# Varying an antibody against a lancelet retinoic acid-binding protein homolog

The target was cellular retinoic acid-binding protein 2-like, from the lancelet Branchiostoma. The site covered a largely hydrophobic helix and the loops and strands beside it.

Target sequence: MTTDFNGKWKLVDSENFDAYLQAVGVNFMIRQLAKAATPRQEVQQNGDNFVIKSSGLQTKVTNFTIGEEFEDDSPIGKVKCTITWKDGKLHTSIEGPRGHMWSEREMREDGRCYLTMSAPNGTTAVRIFARDE

Starting antibody Fv: VH: EVQLVQSGAEVKKPGASVKVSCKASGYSITYGIFHWVRQAPGQGLEWIGYILLLLDIITYARKFQGRVTMTADTSTSTVYMELSSLRSEDTAVYYCARMEVVGYVGLGYWGQGTLVTVSS VL: DVQVTQSPSSLSASVGDRVTITCRSSQSLLGDDGKNYLSWYLHKPGKAPQLLIYEASSRASGVPDRFSGSGSGTDFTLTISSLQPEDFATYYCQQSFLKSFTFGQGTKVEIK

Computed backbone of the complex, before any changes:
Amino acid sequence: MTTDFNGKWKLVDSENFDAYLQAVGVNFMIRQLAKAATPRQEVQQNGDNFVIKSSGLQTKVTNFTIGEEFEDDSPIGKVKCTITWKDGKLHTSIEGPRGHMWSEREMREDGRCYLTMSAPNGTTAVRIFARDE
Amino acid sequence: EVQLVQSGAEVKKPGASVKVSCKASGYSITYGIFHWVRQAPGQGLEWIGYILLLLDIITYARKFQGRVTMTADTSTSTVYMELSSLRSEDTAVYYCARMEVVGYVGLGYWGQGTLVTVSS
Amino acid sequence: DVQVTQSPSSLSASVGDRVTITCRSSQSLLGDDGKNYLSWYLHKPGKAPQLLIYEASSRASGVPDRFSGSGSGTDFTLTISSLQPEDFATYYCQQSFLKSFTFGQGTKVEIK
Repeated sequence: MTTDFNGKWKLVDSENFDAYLQAVGVNFMIRQLAKAATPRQEVQQNGDNFVIKSSGLQTKVTNFTIGEEFEDDSPIGKVKCTITWKDGKLHTSIEGPRGHMWSEREMREDGRCYLTMSAPNGTTAVRIFARDE
Repeated sequence: EVQLVQSGAEVKKPGASVKVSCKASGYSITYGIFHWVRQAPGQGLEWIGYILLLLDIITYARKFQGRVTMTADTSTSTVYMELSSLRSEDTAVYYCARMEVVGYVGLGYWGQGTLVTVSS
Repeated sequence: DVQVTQSPSSLSASVGDRVTITCRSSQSLLGDDGKNYLSWYLHKPGKAPQLLIYEASSRASGVPDRFSGSGSGTDFTLTISSLQPEDFATYYCQQSFLKSFTFGQGTKVEIK
């Protein structure tokens, strides 16, 4: 079961994001700034191969293949990620220095992409993206 | 271990521009908050602004708005501050300083400073 | 904008003296996480500033035990319990509560 995430996306809403950021150790200054930010992403999906581009002051490009572990940069250092399909959702398993974390991307009936993120202690946030046409 | 190495001293004429570099050895600059702070002779520390690549944010102190530009190059792990329309009162030692996204709030890592002298 | 004001502007002291410097903020620096976002720095001519205290009371790595920070909300204190020869310098408080970073005007600690 697969879902089409192709396109350009912008953040439009968040739920419980400050509590999540506290749980992962993000400092107070950055938590205030992060809550105000409206990041954009472009997803290029070709079968099980993904390229995600995050635009801004510097462009970040992440390449991965479903089921294949890759290393990614994060605020807590380099982490090992594996992304798989789970009931039509993209499930990311993250192994880092502070323990296991996960996230899931899904499309909902409103046409928006929902990113659920869980900290090692179980604190969960949702970030909601709309198409950036 | 984080080290911040700045470019060398500059002598400029009024009206010119100066671009100071700050190279961060040891890891990616994306997850740092890079501040610029100066001290003119006989004066206290003066905050200029910061650049935060992770969130696509640049903030300048009001005094410097319109004259300062901060940029970064992730391929060389270097951040830059450019100050234009230089005046004699811009003579100062310019410091870059780094704060971490994860951890405490405070400027724990500093470059060695860059003396910029503006004289006619 | 949040303003911070140090007192005194300068002081003279001898090695071994207890030194107290105060910093007053125009608004509370207490975050929703219970921490106070006020830092203290030491600065000597020709050297980069050095972080001494972050979050009002936490000592930075490698900073000697004689330095301590205290206070909450709007009133903060840096204490040097027994002044050493290397402690003659200018000290700055800095608020880092919101978007801008404001330094106090500095306190010069001179040898008596």

Structures, and whether each change helped, hurt or preserved binding, were computed rather than measured. Numbering is sequential along each chain. Antibody residues carry a VH or VL label, and unlabelled residues are the target's.

In the starting model, CDR-H2 lay against the L57 loop and helix residues L33 and A34. CDR-H3 made backbone hydrogen bonds to G25 and N27, CDR-H1 reached K60 and D73, and VL covered F28 and M29.

## CDR-H2 and the L57 loop

The short version for round 1, VH D56S with VL D32S: likely better binding. VH S56 kept the aspartate's hydrogen bond to the L57 backbone and added packing against L57. The VL change removed a negative charge near D18, plausibly easing repulsion. Either could have helped, and both were carried forward.

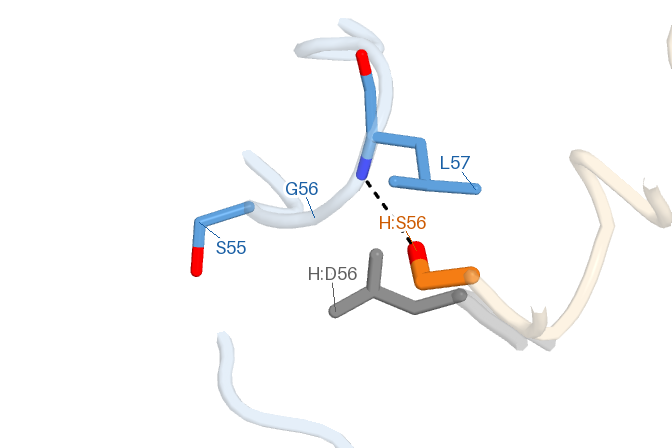
VH D56S beside S55, G56 and L57, with the old side chain gray, the new one orange and target residues blue. In every panel, a dashed line is a polar contact in that particular model; the discussion ignores those that don't recur across predictions.

Round 2 brought VH S56Y and VH M99G; against the best design so far, predicted binding was about unchanged. The tyrosine lay against S55 and G56 without the hydrogen bond, and the glycine gave up M29. New M29 contacts from VH I33 and VH V105 may have compensated. Neither change was kept.

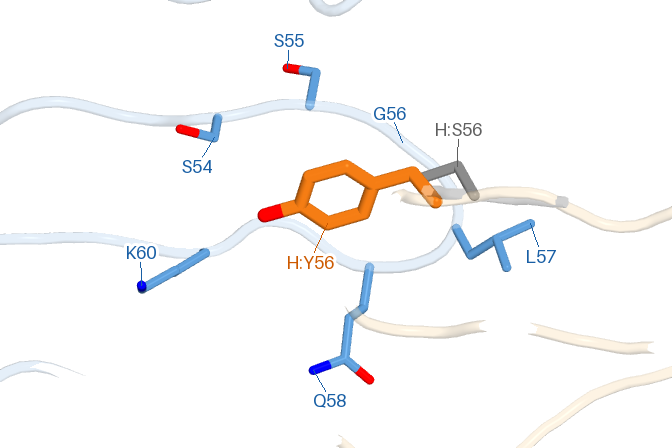
VH S56Y near S55, G56 and L57.

In round 3, VH L55Y and VL S32I yielded a binder predicted to be looser. The tyrosine left the leucine's spot on L33 and A34 for L57, Q58 and P75, while the isoleucine only grazed the target. Lost helix packing may have mattered, as may a shift in VH Y31's contacts around D73.

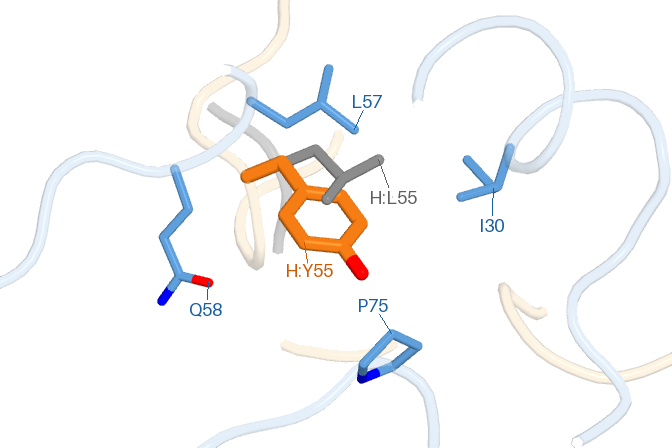
VH L55Y near L57, Q58 and P75, with the old binder overlaid on the new pose.

For round 4, VH I51M with VH L53Q, the computed outcome was flat. Both positions lost their hold on L57, while VH Y31 rearranged to reach G77 and K78. The contacts did not clearly explain why the loss was tolerated. The round 1 design stayed.

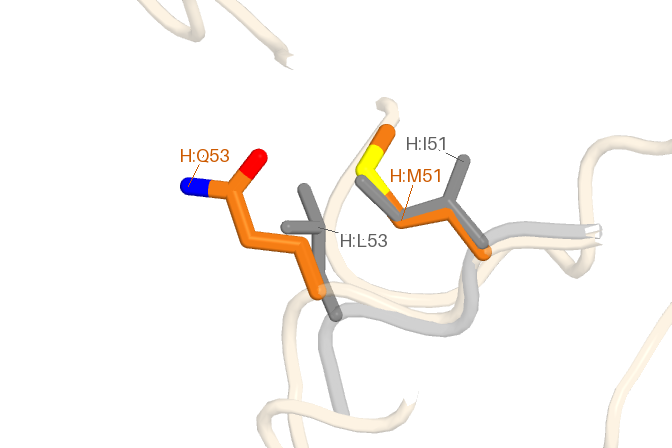
VH I51M and VH L53Q, with the old binder overlaid on the new pose and no target residue near enough to draw.

## The helix and its neighboring loops

The round 5 binder, with VH G103Y, was a weaker predicted hit than the best design so far. The backbone hydrogen bond to G25 survived, and the ring added packing on G25 and R98. Those gains did not explain the decline, though a bulky ring may have strained the loop.

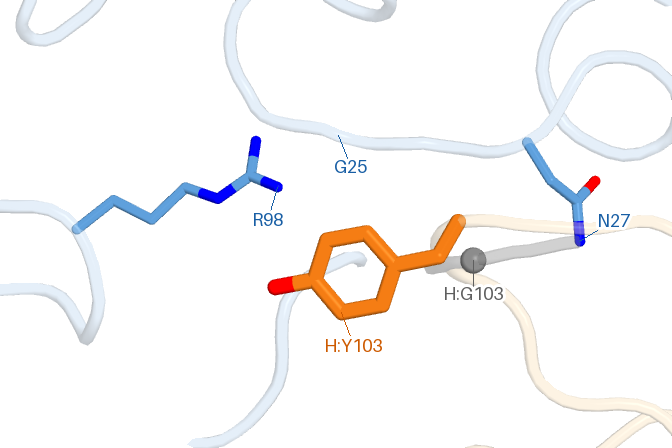
VH G103Y beside G25, N27 and R98.

Relative to the best design so far, round 6's VH I58Y and VL F97T made the modelled interaction weaker. The tyrosine only brushed L57, where isoleucine had packed, and the small, polar threonine gave up an aromatic contact with F28. Either loss could have been responsible.

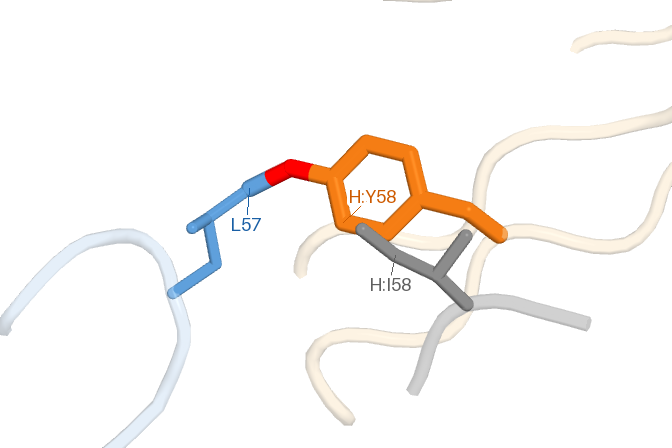
VH I58Y next to L57.

The short version for round 7, VH I33Q: binding was predicted to improve. Isoleucine had rested on I30, whereas glutamine only skimmed I30 and L33. VH M99 moved from M29 to I30, VH V105 picked up M29, and VL D33 lost its salt bridge to R31. The flexible, polar glutamine may have let CDR-H3 settle better on the helix. It was carried forward.

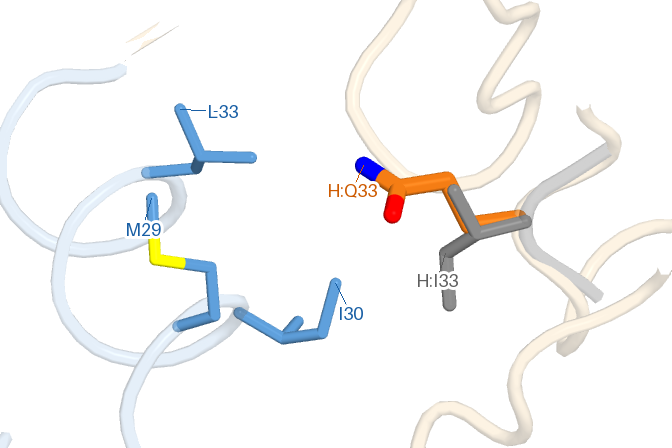
VH I33Q facing M29, I30 and L33.

Round 8 introduced VH Y27I and VH G103N; expected binding stayed about level. The isoleucine lost the tyrosine's contact with P75, while the asparagine kept the backbone bond to G25 and added a hydrogen bond to R98. Loss and gain may have cancelled, and neither change was kept.

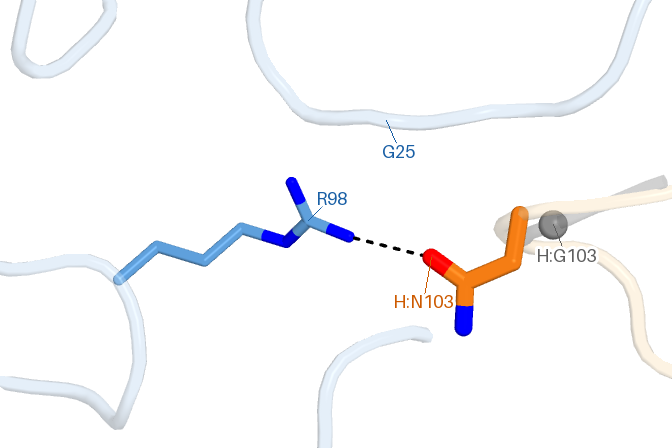
VH G103N with G25 and R98.

Applied in round 9, VH L54M and VH I58L yielded a tighter predicted binder. The methionine lightly touched I30 and P75 from a position that had lacked steady contact, and VH L58 packed against L57 as isoleucine had. Such small differences left the cause unclear. Both changes joined the best design so far.

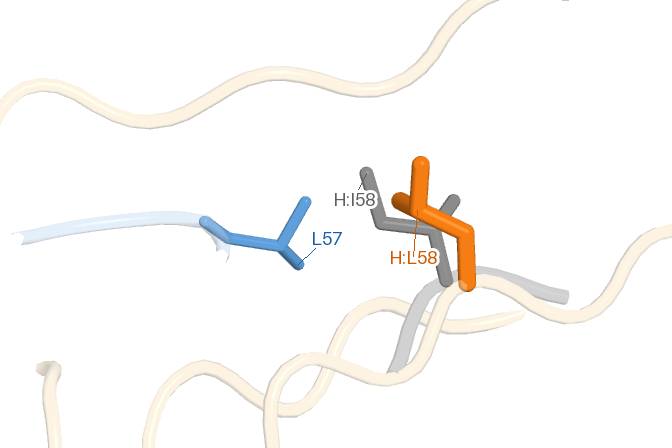
VH I58L against L57.

For round 10, VH L52W with VH S56M, the computed outcome was strongly negative. Tryptophan pressed on I30 and L33, which leucine had only grazed, but VH L55 lost L33. The methionine gave up serine's packing and hydrogen bond at the L57 loop. Two larger side chains may have crowded CDR-H2.

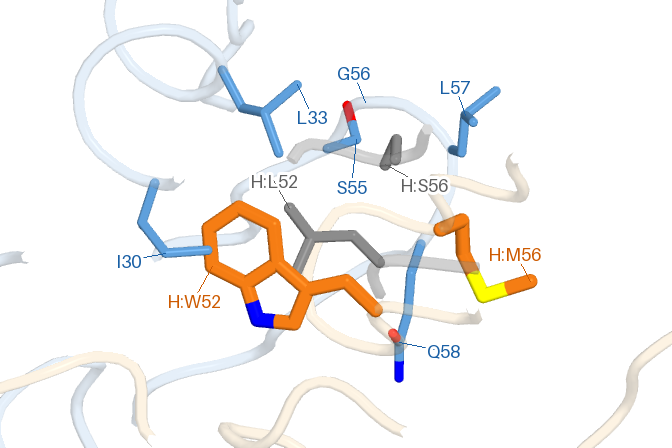
VH L52W and VH S56M among I30, L33, G56 and L57.

The round 11 binder, with VH Q33I, was a weaker hit in the prediction. Isoleucine regained I30, but VH M99 lost I30 and VH V105 lost M29. This mirrored round 7, supporting the idea that glutamine helped through its neighbors.

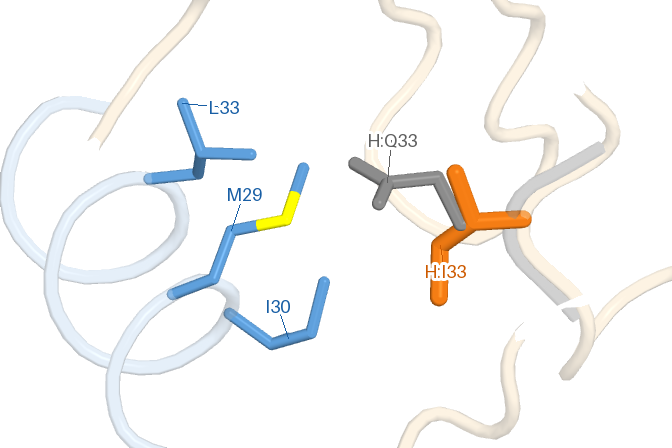
VH Q33I facing M29, I30 and L33.

In round 12, VH L53T and VL L98V made the predicted interaction far weaker. The shorter, more polar threonine lost leucine's packing on L57 and Q58, and VH S56 stopped packing on L57 too. The VL position remained at the fringe of M29, so the VH change was the likelier cause, though it was not tested alone.

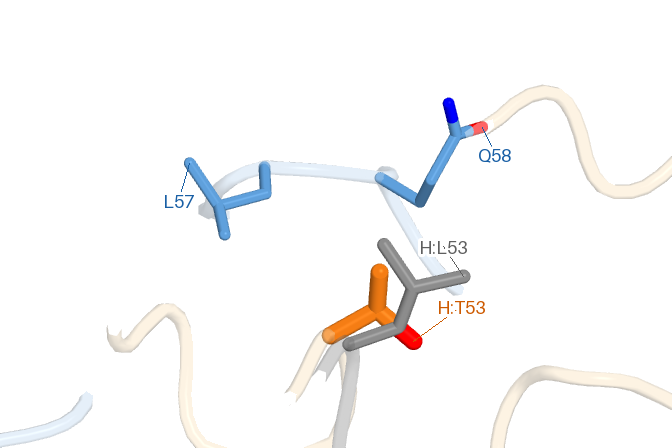
VH L53T beside L57 and Q58.

## CDR-H3 and CDR-H2 on either side of the helix

The short version for round 13, VH S56G with VH V102G: likely much worse binding. The hydrogen bond to L57 disappeared, as did valine's packing on G25 and P75. Both glycines made only glancing contacts and may also have loosened their loops.

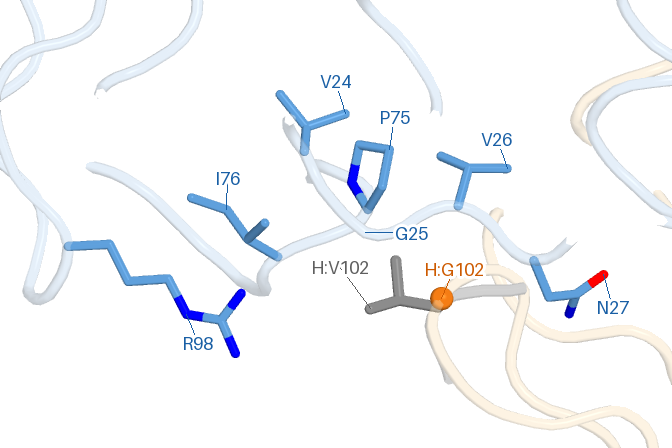
VH V102G near G25, V26, N27 and P75.

Round 14 tried VH V102F; against the best design so far, predicted binding deteriorated. The ring kept G25 and P75 and added V24 and V26, but neighboring VH V101 lost I30. Together with round 13, this suggested a space suited to something valine-sized.

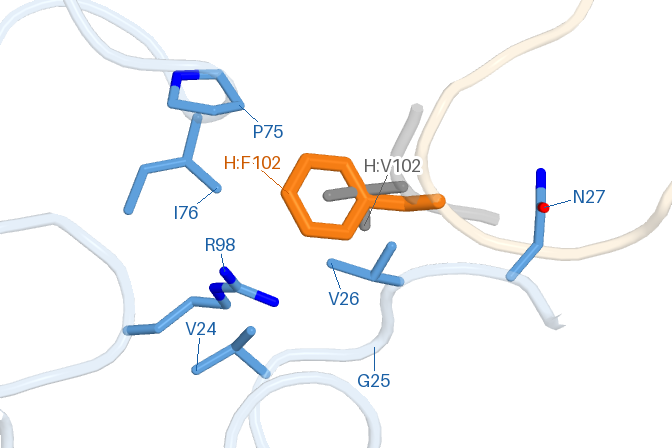
VH V102F near V24, G25, V26 and P75.

In round 15, VH L55F and VH S56V yielded a binder expected to be far looser. Phenylalanine extended the helix contacts to I30 and A37, while valine, lacking a hydroxyl, lost the hydrogen bond to L57. VH I51 and VH L58 also lost L57, and VH L53 lost Q58, suggesting that CDR-H2 had shifted off that loop.

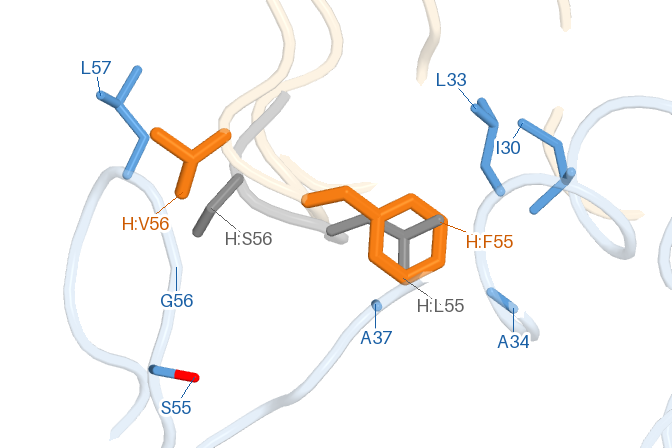
VH L55F and VH S56V with I30, L33, A34, A37, G56 and L57.

## The F28 and M29 patch

For round 16, VH V105W with VL S96W, the computed outcome was sharply negative. VH W105 kept N27 but lost M29, while VL W96 packed on M29, which serine had hardly reached. That exchange seemed too small to explain the drop; two tryptophans may have crowded the junction of the chains.

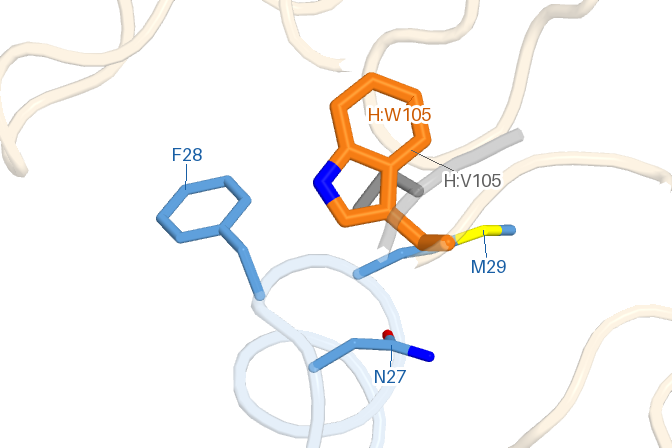
VH V105W beside N27, F28 and M29.

The round 17 binder, with VL G31I, was predicted to be comparable to the best design so far. Isoleucine turned a faint touch on F28 into hydrophobic packing, apparently without net benefit, and was not kept.

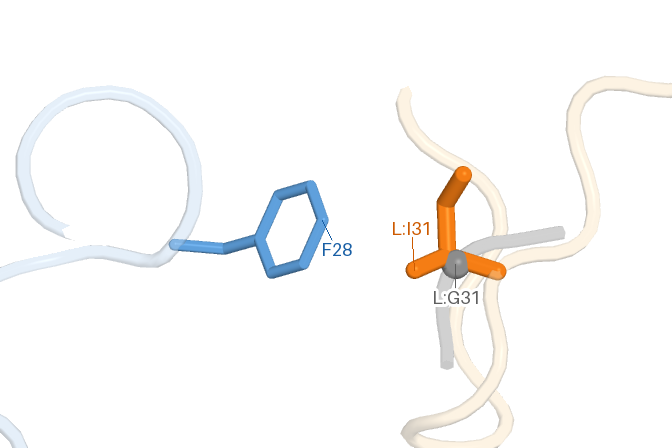
VL G31I next to F28.

## The whole interface

The best design overall came from round 9 and carried VH I33Q, VH L54M, VH D56S, VH I58L and VL D32S. Its predicted binding was far better than the start's, and its interface was modelled with confidence.

Final sequence: VH: EVQLVQSGAEVKKPGASVKVSCKASGYSITYGQFHWVRQAPGQGLEWIGYILLMLSILTYARKFQGRVTMTADTSTSTVYMELSSLRSEDTAVYYCARMEVVGYVGLGYWGQGTLVTVSS VL: DVQVTQSPSSLSASVGDRVTITCRSSQSLLGSDGKNYLSWYLHKPGKAPQLLIYEASSRASGVPDRFSGSGSGTDFTLTISSLQPEDFATYYCQQSFLKSFTFGQGTKVEIK

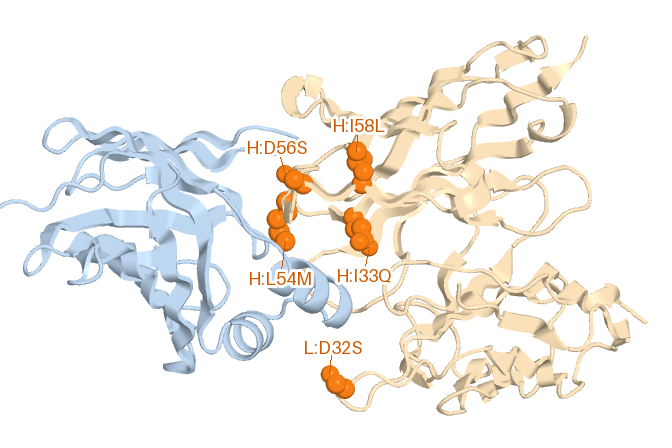
The final complex, with the target pale blue, the binder pale orange and side chains that differ from the start as orange spheres.

The predictions favored medium-sized aliphatic side chains in CDR-H2: VH I51, VH L53 and VH L58 around L57, and VH L55 and VH I57 on L33. Serine suited VH 56, where it hydrogen-bonded to the L57 backbone. Pairs that put methionine, glycine or valine there fared far worse, although one with tyrosine held level, so that bond was not indispensable.

In CDR-H3, the favored design had backbone hydrogen bonds to G25 and N27, valine at VH 102 and VH 105, and glycine at VH 103, where asparagine was tolerated in a pair. Glutamine beat isoleucine at VH 33 in both directions. Aromatics held the flanks, with VH Y31 at K60, D73 and P75, and VL Y37 and VL F97 on the F28 and M29 patch. A negative charge near D18 was probably best left out.

Above all, the predictions argued against adding bulk for its own sake. Rings at VH 102 or VH 103 hurt on their own, and pairs that placed them at VH 52, VH 55, VH 58, VH 105 or VL 96 also fell behind, even when the new ring touched more of the target.